Biochemist: What is the target?

Structural biologist: A green-plant protein containing a peptidase M1 alanyl aminopeptidase C-terminal domain, possibly represented here by just one domain. The site spans helical surfaces and the loop between two helices. All structures are predicted, and every verdict on binding is computed from them rather than measured.

Biochemist: The target sequence is: MTLHMSIHRQTAVYSLIGGFCGSPVNFHAKDGSGYNFLGEIVLQLDKINPQVASRMVSAFSRWRRFDESRQKLAKAQLEKIISANGLSENVFEIASKSLAV

Our starting antibody Fv is: VH: DVQLQESGPSLVKPSQTLSLTCSVTGDSVRYNYWSWIRKFPGNRLEYMGYVYLSGSTYYNPSLKSRISITRDTSKNQYYLDLNSVTTEDTATYYCANGSMEYWGQGTLVTVSA VL: DIVLTQSPATLSVTPGNSVSLSCRASQSVGKRVHWYQQKSHESPRLLIKFASELLSGIPSRFSGSGSGTDFTLSINSVETEDFGMYFCQQDASDLVTFGGGTKLEIK

The two are predicted to dock like this:
């Protein structure tokens, strides 16, 4: 999914992302595709609305409570997010705190 | 571990297109940023750009529209095309992952008549 | 563009002594400065990320500090394997930039 969007589409996307993160089948997909999808959304959204992007990245904040295989996949997404060029302070703060022990 | 390896010609004539391939193992080009960087004689490093999820790209403005970075997820490769090269494009070219923790070995490309 | 200015350009040191390398940014980059080592005929090796976070496998004699515009890489008790080029890099902007490098050489 690519976020080349107007403000109206941003509101619709926020609602869809909220539903996605609340769906264990989708967000916690065994192959890590749910985590990859959210990570992509966070990075695209960070260019548009960093406050909302930081809220979305918080879905990873309890990654240490996921099962062991999903912990590795979710951690990898946090590491990719924190490494992004021009990452907002909002997303950086949440992602780095999530990675901290 | 992630491994990257550049391949392509070592000599390109002025006005031609420089084309390089980066082969990736240990990670998927589908899910991250994938970068090209070059090092000129005299040790100056220049970030060239990246390809990102869904094929979206970012390019260094200094390269204007001469640069194209693409990928082939089925081969787990991504590519650099640099059009209309001059001798000033002589450099060692590196591919690297998004965090730039993992780099290829680099390939020297000389632009000479 | 965010310009990174590294000093000194060359630093001659006797093994066992300690050194500090400077990187200054033309505008604030927060903590988004990273340090690389590059030896002759090798690719860059990431040593330190986010100003002070030492990568796994990098000797503890390497450390980094700074935020905003002023950053330092320190090498405590330089070893012969440490000689080479050192680059700082920022990614606070969409355009990544590198410093001009400091050559660490044997005195």

How do we identify residues?

Structural biologist: Numbering runs sequentially along each chain. Antibody residues carry VH or VL; the rest belong to the target, whose loop runs from Ala84 to Ser88. The parent is the best design so far.

Biochemist: Does VH Leu53→His + VH Ser99→Gln make the antibody less effective at binding?

Structural biologist: Yes, less effective in the prediction, so the parent stays. VH Leu53 in CDR-H2 rests against Glu40, and VH Ser99 in CDR-H3 grazes Ser83. The variant has no reliable docking arrangement, so neither mutation can be singled out.

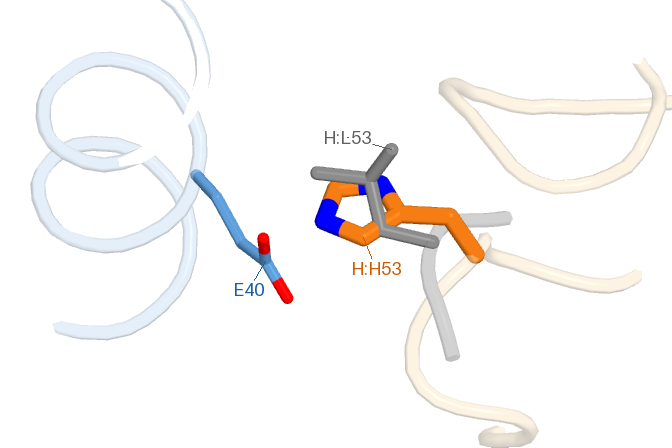
VH Leu53→His near Glu40, with the old side chain gray, the new one orange and target residues blue. Throughout, dashed lines are the polar contacts of just the one model drawn; some don't hold up in repeat predictions, and the text doesn't count them.

Biochemist: What is your best estimate for VL Arg32→Val: does it strengthen, weaken or preserve binding?

Structural biologist: Weakens, by this estimate, and we drop it. This CDR-L1 arginine hydrogen-bonds to the backbone of Ile82 and Ala84. Valine is short and has no side-chain donor, which may explain why the variant cannot be placed confidently.

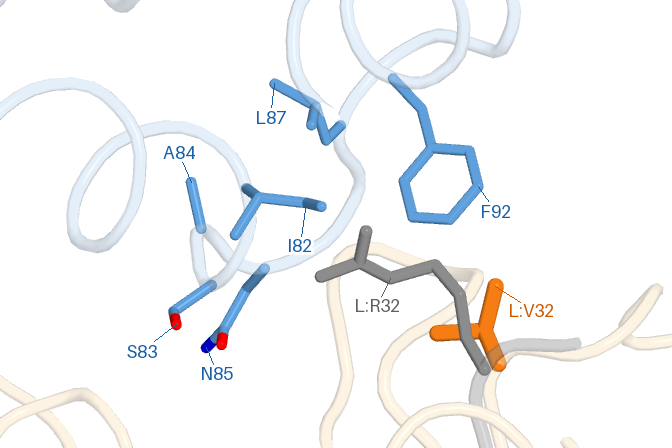
VL Arg32→Val laid onto the parent's pose, near Ile82, Ala84 and Phe92.

Biochemist: Would VH Asn32→Glu be preferred over the parent?

Structural biologist: No; neither is predicted to bind better, so the parent stands. Both side chains at this CDR-H1 position lie against Lys80, and glutamate forms no salt bridge. VH Tyr33 gains a hydrogen bond to the Ser83 backbone, but packing against Ala84, Leu43 and Glu40 is lost.

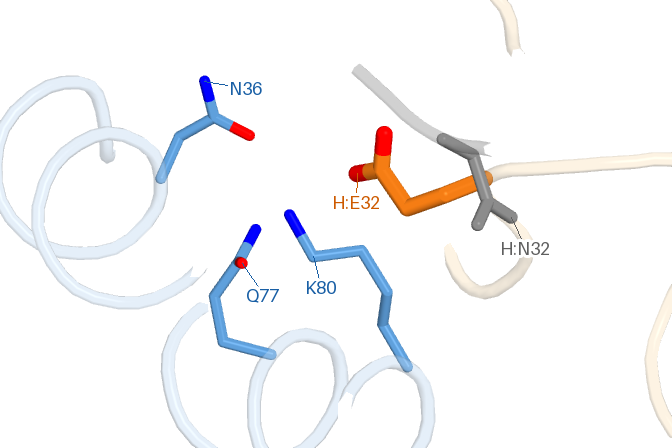
VH Asn32→Glu with Asn36, Gln77 and Lys80.

Biochemist: Does VL Asp94→Glu make binding less effective?

Structural biologist: No, the prediction is more effective, and this becomes the parent. Both acids in CDR-L3 form a salt bridge with Lys47 and a backbone hydrogen bond to Asn85. Unchanged contacts don't explain the gain, though the extra methylene might let the carboxylate reach the lysine more comfortably.

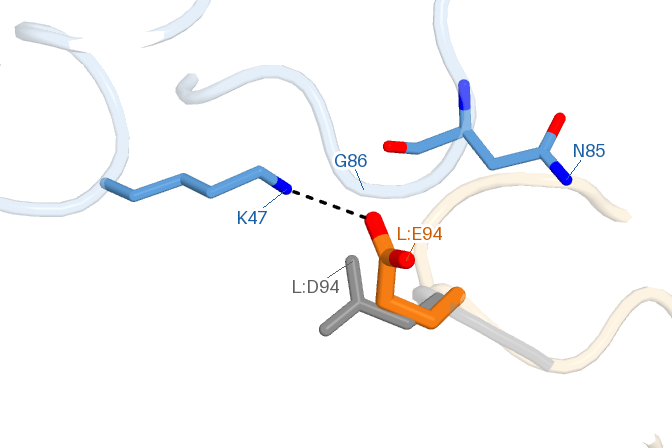
VL Asp94→Glu with Lys47, Asn85 and Gly86.

Biochemist: How do you expect VH Tyr52→Asn + VL Ala92→Tyr to affect binding?

Structural biologist: It should strengthen it, and both mutations carry forward. VH position 52 gives up its packing on Leu43, while VL position 92 goes from brushing Gly86 to lying against Glu89. VH Arg30 gains a salt bridge with Glu40 and framework VH Tyr47 a hydrogen bond to Asn85, though VH Tyr31 leaves Asn36. The new polar contacts may outweigh the losses, but I can't divide the credit between the mutations.

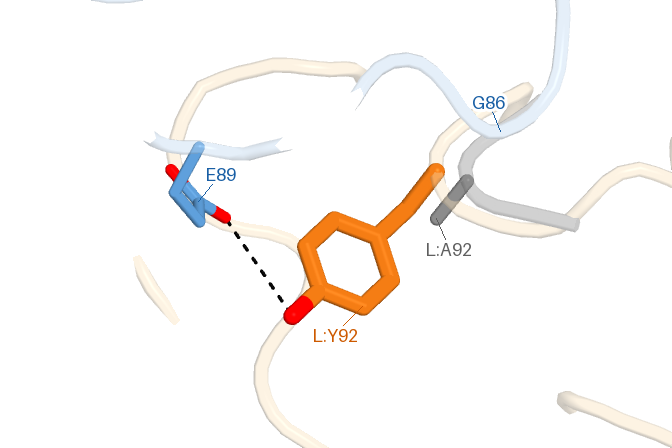
VL Ala92→Tyr with Gly86 and Glu89.

Biochemist: Is VH Gly98→Asn preferable to this parent?

Structural biologist: No; the two are predicted to bind about equally, so glycine stays. Asparagine in CDR-H3 turns a glancing contact with Ser83 into packing, while VH Tyr33 loses its contact with Ala84. Those changes may cancel.

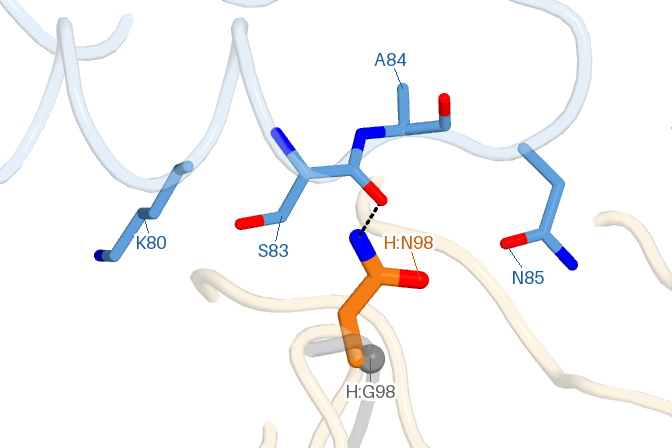
VH Gly98→Asn with Lys80, Ser83, Ala84 and Asn85.

Biochemist: Does VL Asp91→Asn reduce the antibody's ability to bind?

Structural biologist: No, it is predicted to bind better, and we keep it. Asparagine retains the packing on Asn85 and the backbone-to-backbone bond with Gly86, and adds hydrogen bonds to Asn85 and the Ser83 backbone. Its amide can donate hydrogen bonds where a carboxylate cannot, which plausibly suits this loop.

The surroundings rearrange too. VL Arg32 exchanges its Ile82 and Ala84 bonds for one to the Leu87 backbone and a salt bridge with Glu89. VH Tyr33 gains packing on Leu43, and VL Glu94 loses its backbone bond to Asn85.

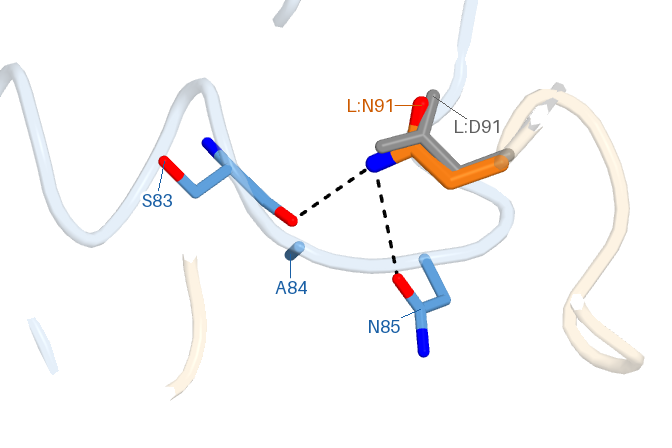
VL Asp91→Asn with Ser83, Ala84 and Asn85.

Biochemist: Does VL Lys31→Ile strengthen, weaken or preserve binding?

Structural biologist: Preserves it, by this estimate, so we retain lysine. That CDR-L1 lysine has no consistent target contact, whereas isoleucine lies against Phe92. A hydrophobic side chain suits an aromatic ring, but this added contact brings no evident benefit.

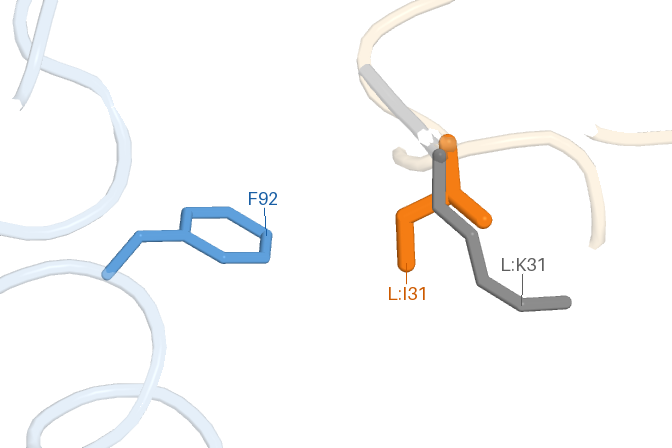
VL Lys31→Ile beside Phe92.

Biochemist: Would you choose VH Tyr31→Asn over the parent?

Structural biologist: No; the predictions favor neither, and the parent remains. Both residues make a backbone hydrogen bond to Lys80. A main-chain interaction can survive a side-chain swap, which probably accounts for the tolerance.

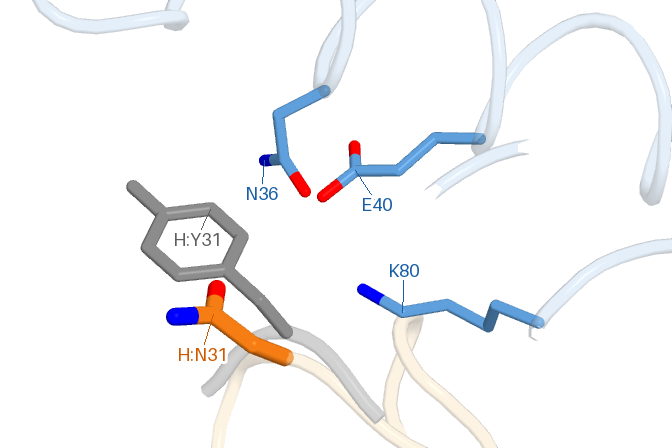
VH Tyr31→Asn with Asn36, Glu40 and Lys80.

Biochemist: Is VH Tyr33→Ala + VH Leu53→Ala less effective at binding?

Structural biologist: No, more effective as modelled, and it becomes the parent. VH position 33 loses its packing on Leu43 and Ala84, while the smaller VH Ala53 still meets Glu40. VH Asn32 now hydrogen-bonds to Lys80, and VL Tyr92 to Glu89. Removing bulk may let those polar groups settle into place, although neither mutation is tested alone.

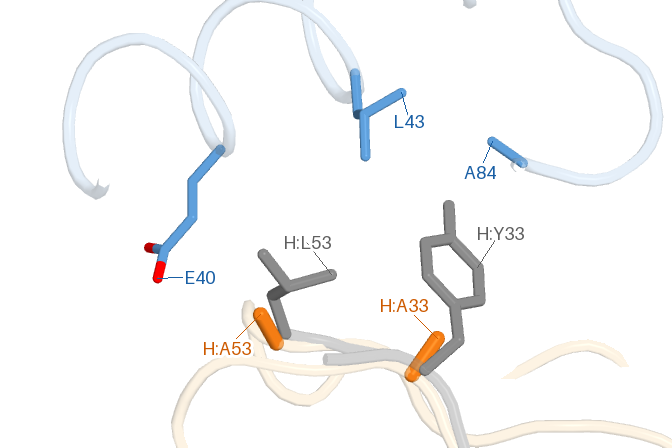
VH Tyr33→Ala + VH Leu53→Ala with Glu40, Leu43 and Ala84.

Biochemist: What is your estimate for VH Asn32→Tyr + VL Arg32→Leu?

Structural biologist: Much weaker predicted binding, so we discard it. In the parent, VH Asn32 bonds to Lys80, while VL Arg32 bonds to the Leu87 backbone, pairs with Glu89 and lies against Phe92. The variant has no dependable pose. Leucine cannot supply arginine's polar interactions, but the tyrosine may contribute to the loss too.

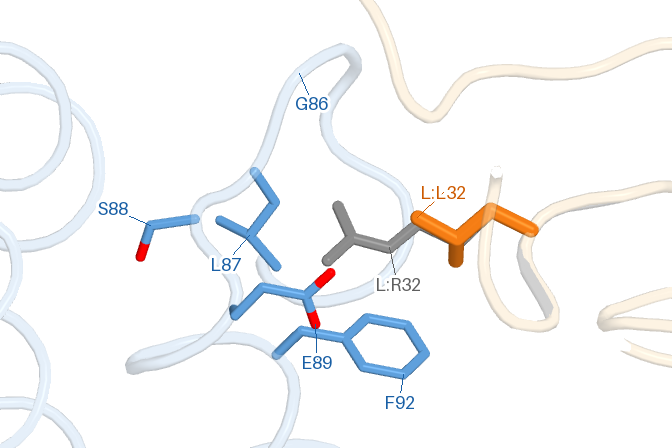
VL Arg32→Leu laid onto the parent's pose, near Leu87, Glu89 and Phe92.

Biochemist: Would VH Asn32→Asp be preferred for engaging the target?

Structural biologist: No; predicted binding is about level, so asparagine stays. The hydrogen bond to Lys80 gives way to simple packing, while VH Ser54 gains a hydrogen bond to Gln44. As with glutamate earlier, placing an acid beside this lysine yields no salt bridge.

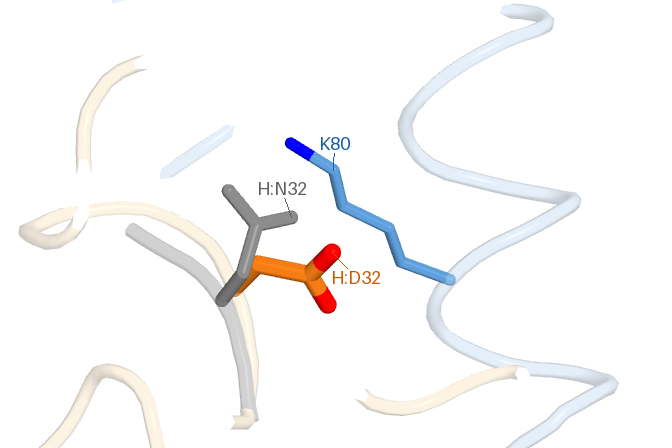
VH Asn32→Asp beside Lys80.

Biochemist: Does VL Arg32→Phe make the antibody a less effective binder?

Structural biologist: Yes, far less effective in the prediction, and we keep arginine. No trustworthy pose emerges. A phenyl ring could in principle pack against Phe92, but it can neither bond to the Leu87 backbone nor pair with Glu89. This single mutation suggests that hydrophobic contact cannot replace arginine's charge and hydrogen bonding.

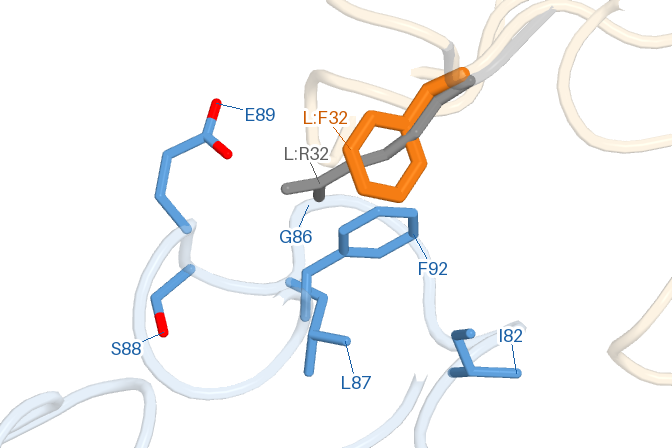
VL Arg32→Phe laid onto the parent's pose, near Leu87, Glu89 and Phe92.

Biochemist: On the current parent, does VH Tyr31→Asn strengthen, weaken or preserve binding?

Structural biologist: Preserves it, by this estimate, and tyrosine stays. This time the backbone bond to Lys80 is lost, and asparagine only skims Asn36, Glu40 and Lys80. Apparently neither the ring nor that bond is essential.

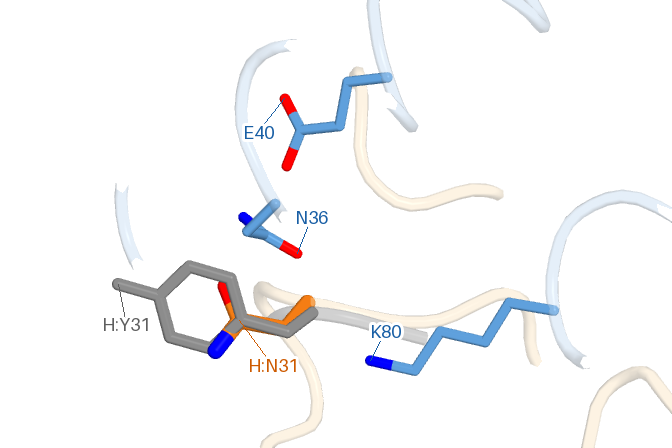
VH Tyr31→Asn with Asn36, Glu40 and Lys80.

Biochemist: Would VH Tyr50→Arg + VL Glu94→Ile be preferred over the parent?

Structural biologist: No, the parent is predicted to bind better and is retained. VH Tyr50 lightly touches Lys47 and Asn85; arginine there only grazes Asn85. VL Ile94 loses the Lys47 salt bridge, merely brushing Lys47, Asn85 and Gly86. Removing an acid and adding a positive charge near a lysine could both hurt, and their effects can't be separated.

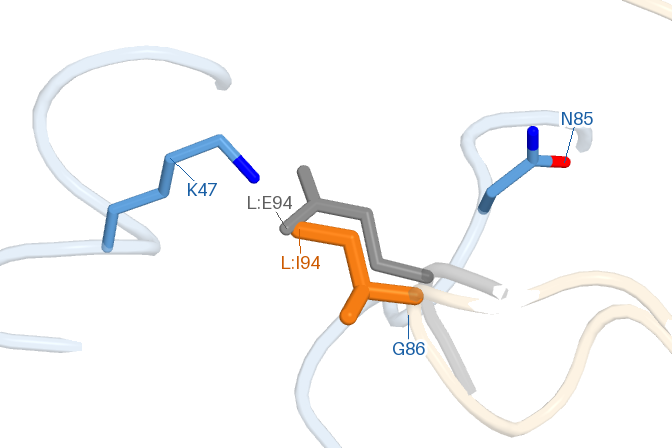
VL Glu94→Ile with Lys47, Asn85 and Gly86.

Biochemist: Does VH Asn32→Lys + VL Arg32→Pro reduce binding?

Structural biologist: Yes, greatly, according to the prediction, so the parent stands. The complex can't be modelled with confidence. Lysine replaces a hydrogen-bond partner of Lys80 with a like charge. Proline cannot reproduce arginine's contacts with Leu87 and Glu89, and may distort CDR-L1. Either mutation could contribute.

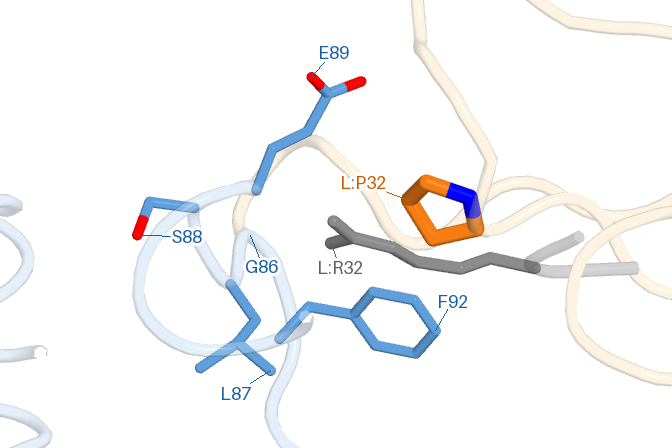
VL Arg32→Pro laid onto the parent's pose, near Leu87, Glu89 and Phe92.

Biochemist: Which design comes out best overall?

Structural biologist: The one carrying VH Tyr33→Ala + VH Tyr52→Asn + VH Leu53→Ala + VL Asp91→Asn + VL Ala92→Tyr + VL Asp94→Glu. It is predicted to bind far better than the starting antibody, with a confidently modelled interface.

Its sequence is: VH: DVQLQESGPSLVKPSQTLSLTCSVTGDSVRYNAWSWIRKFPGNRLEYMGYVNASGSTYYNPSLKSRISITRDTSKNQYYLDLNSVTTEDTATYYCANGSMEYWGQGTLVTVSA VL: DIVLTQSPATLSVTPGNSVSLSCRASQSVGKRVHWYQQKSHESPRLLIKFASELLSGIPSRFSGSGSGTDFTLSINSVETEDFGMYFCQQNYSELVTFGGGTKLEIK

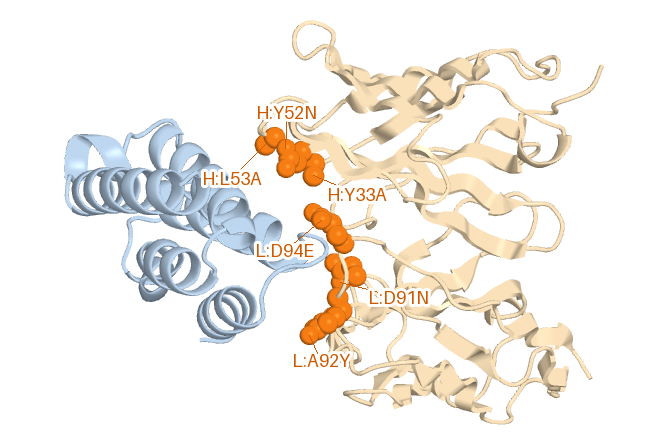
The whole final complex, with the target pale blue, the antibody pale orange and side chains that differ from the start as orange spheres.

Biochemist: So what does this target want from a binder?

Structural biologist: The predictions favor polar recognition of the loop, flanked by complementary charges. VL position 32 wants arginine, reaching the Leu87 backbone, Glu89 and Phe92. VL position 91 prefers a neutral amide to an acid for bonding with Ser83 and Asn85, and VL position 94 favors glutamate opposite Lys47. VL Asn91 and VL Ser93 hold Gly86 through their backbones, while VH Tyr47 and VL Val96 also engage Asn85.

Around that core, the favored design pairs VL Tyr92 with Glu89, VH Arg30 with Glu40 and VH Asn32 with Lys80, and sets the ring of VL Phe50 against Ile82 and Phe92. Smaller side chains at VH positions 33, 52 and 53 are favored in the combinations tried. The predictions argue against hydrophobic replacements for VL Arg32, and against trading away the acid near Lys47 while adding a positive charge there. Extra packing at VL position 31 or VH position 98, or an acid at VH position 32, offers no predicted advantage.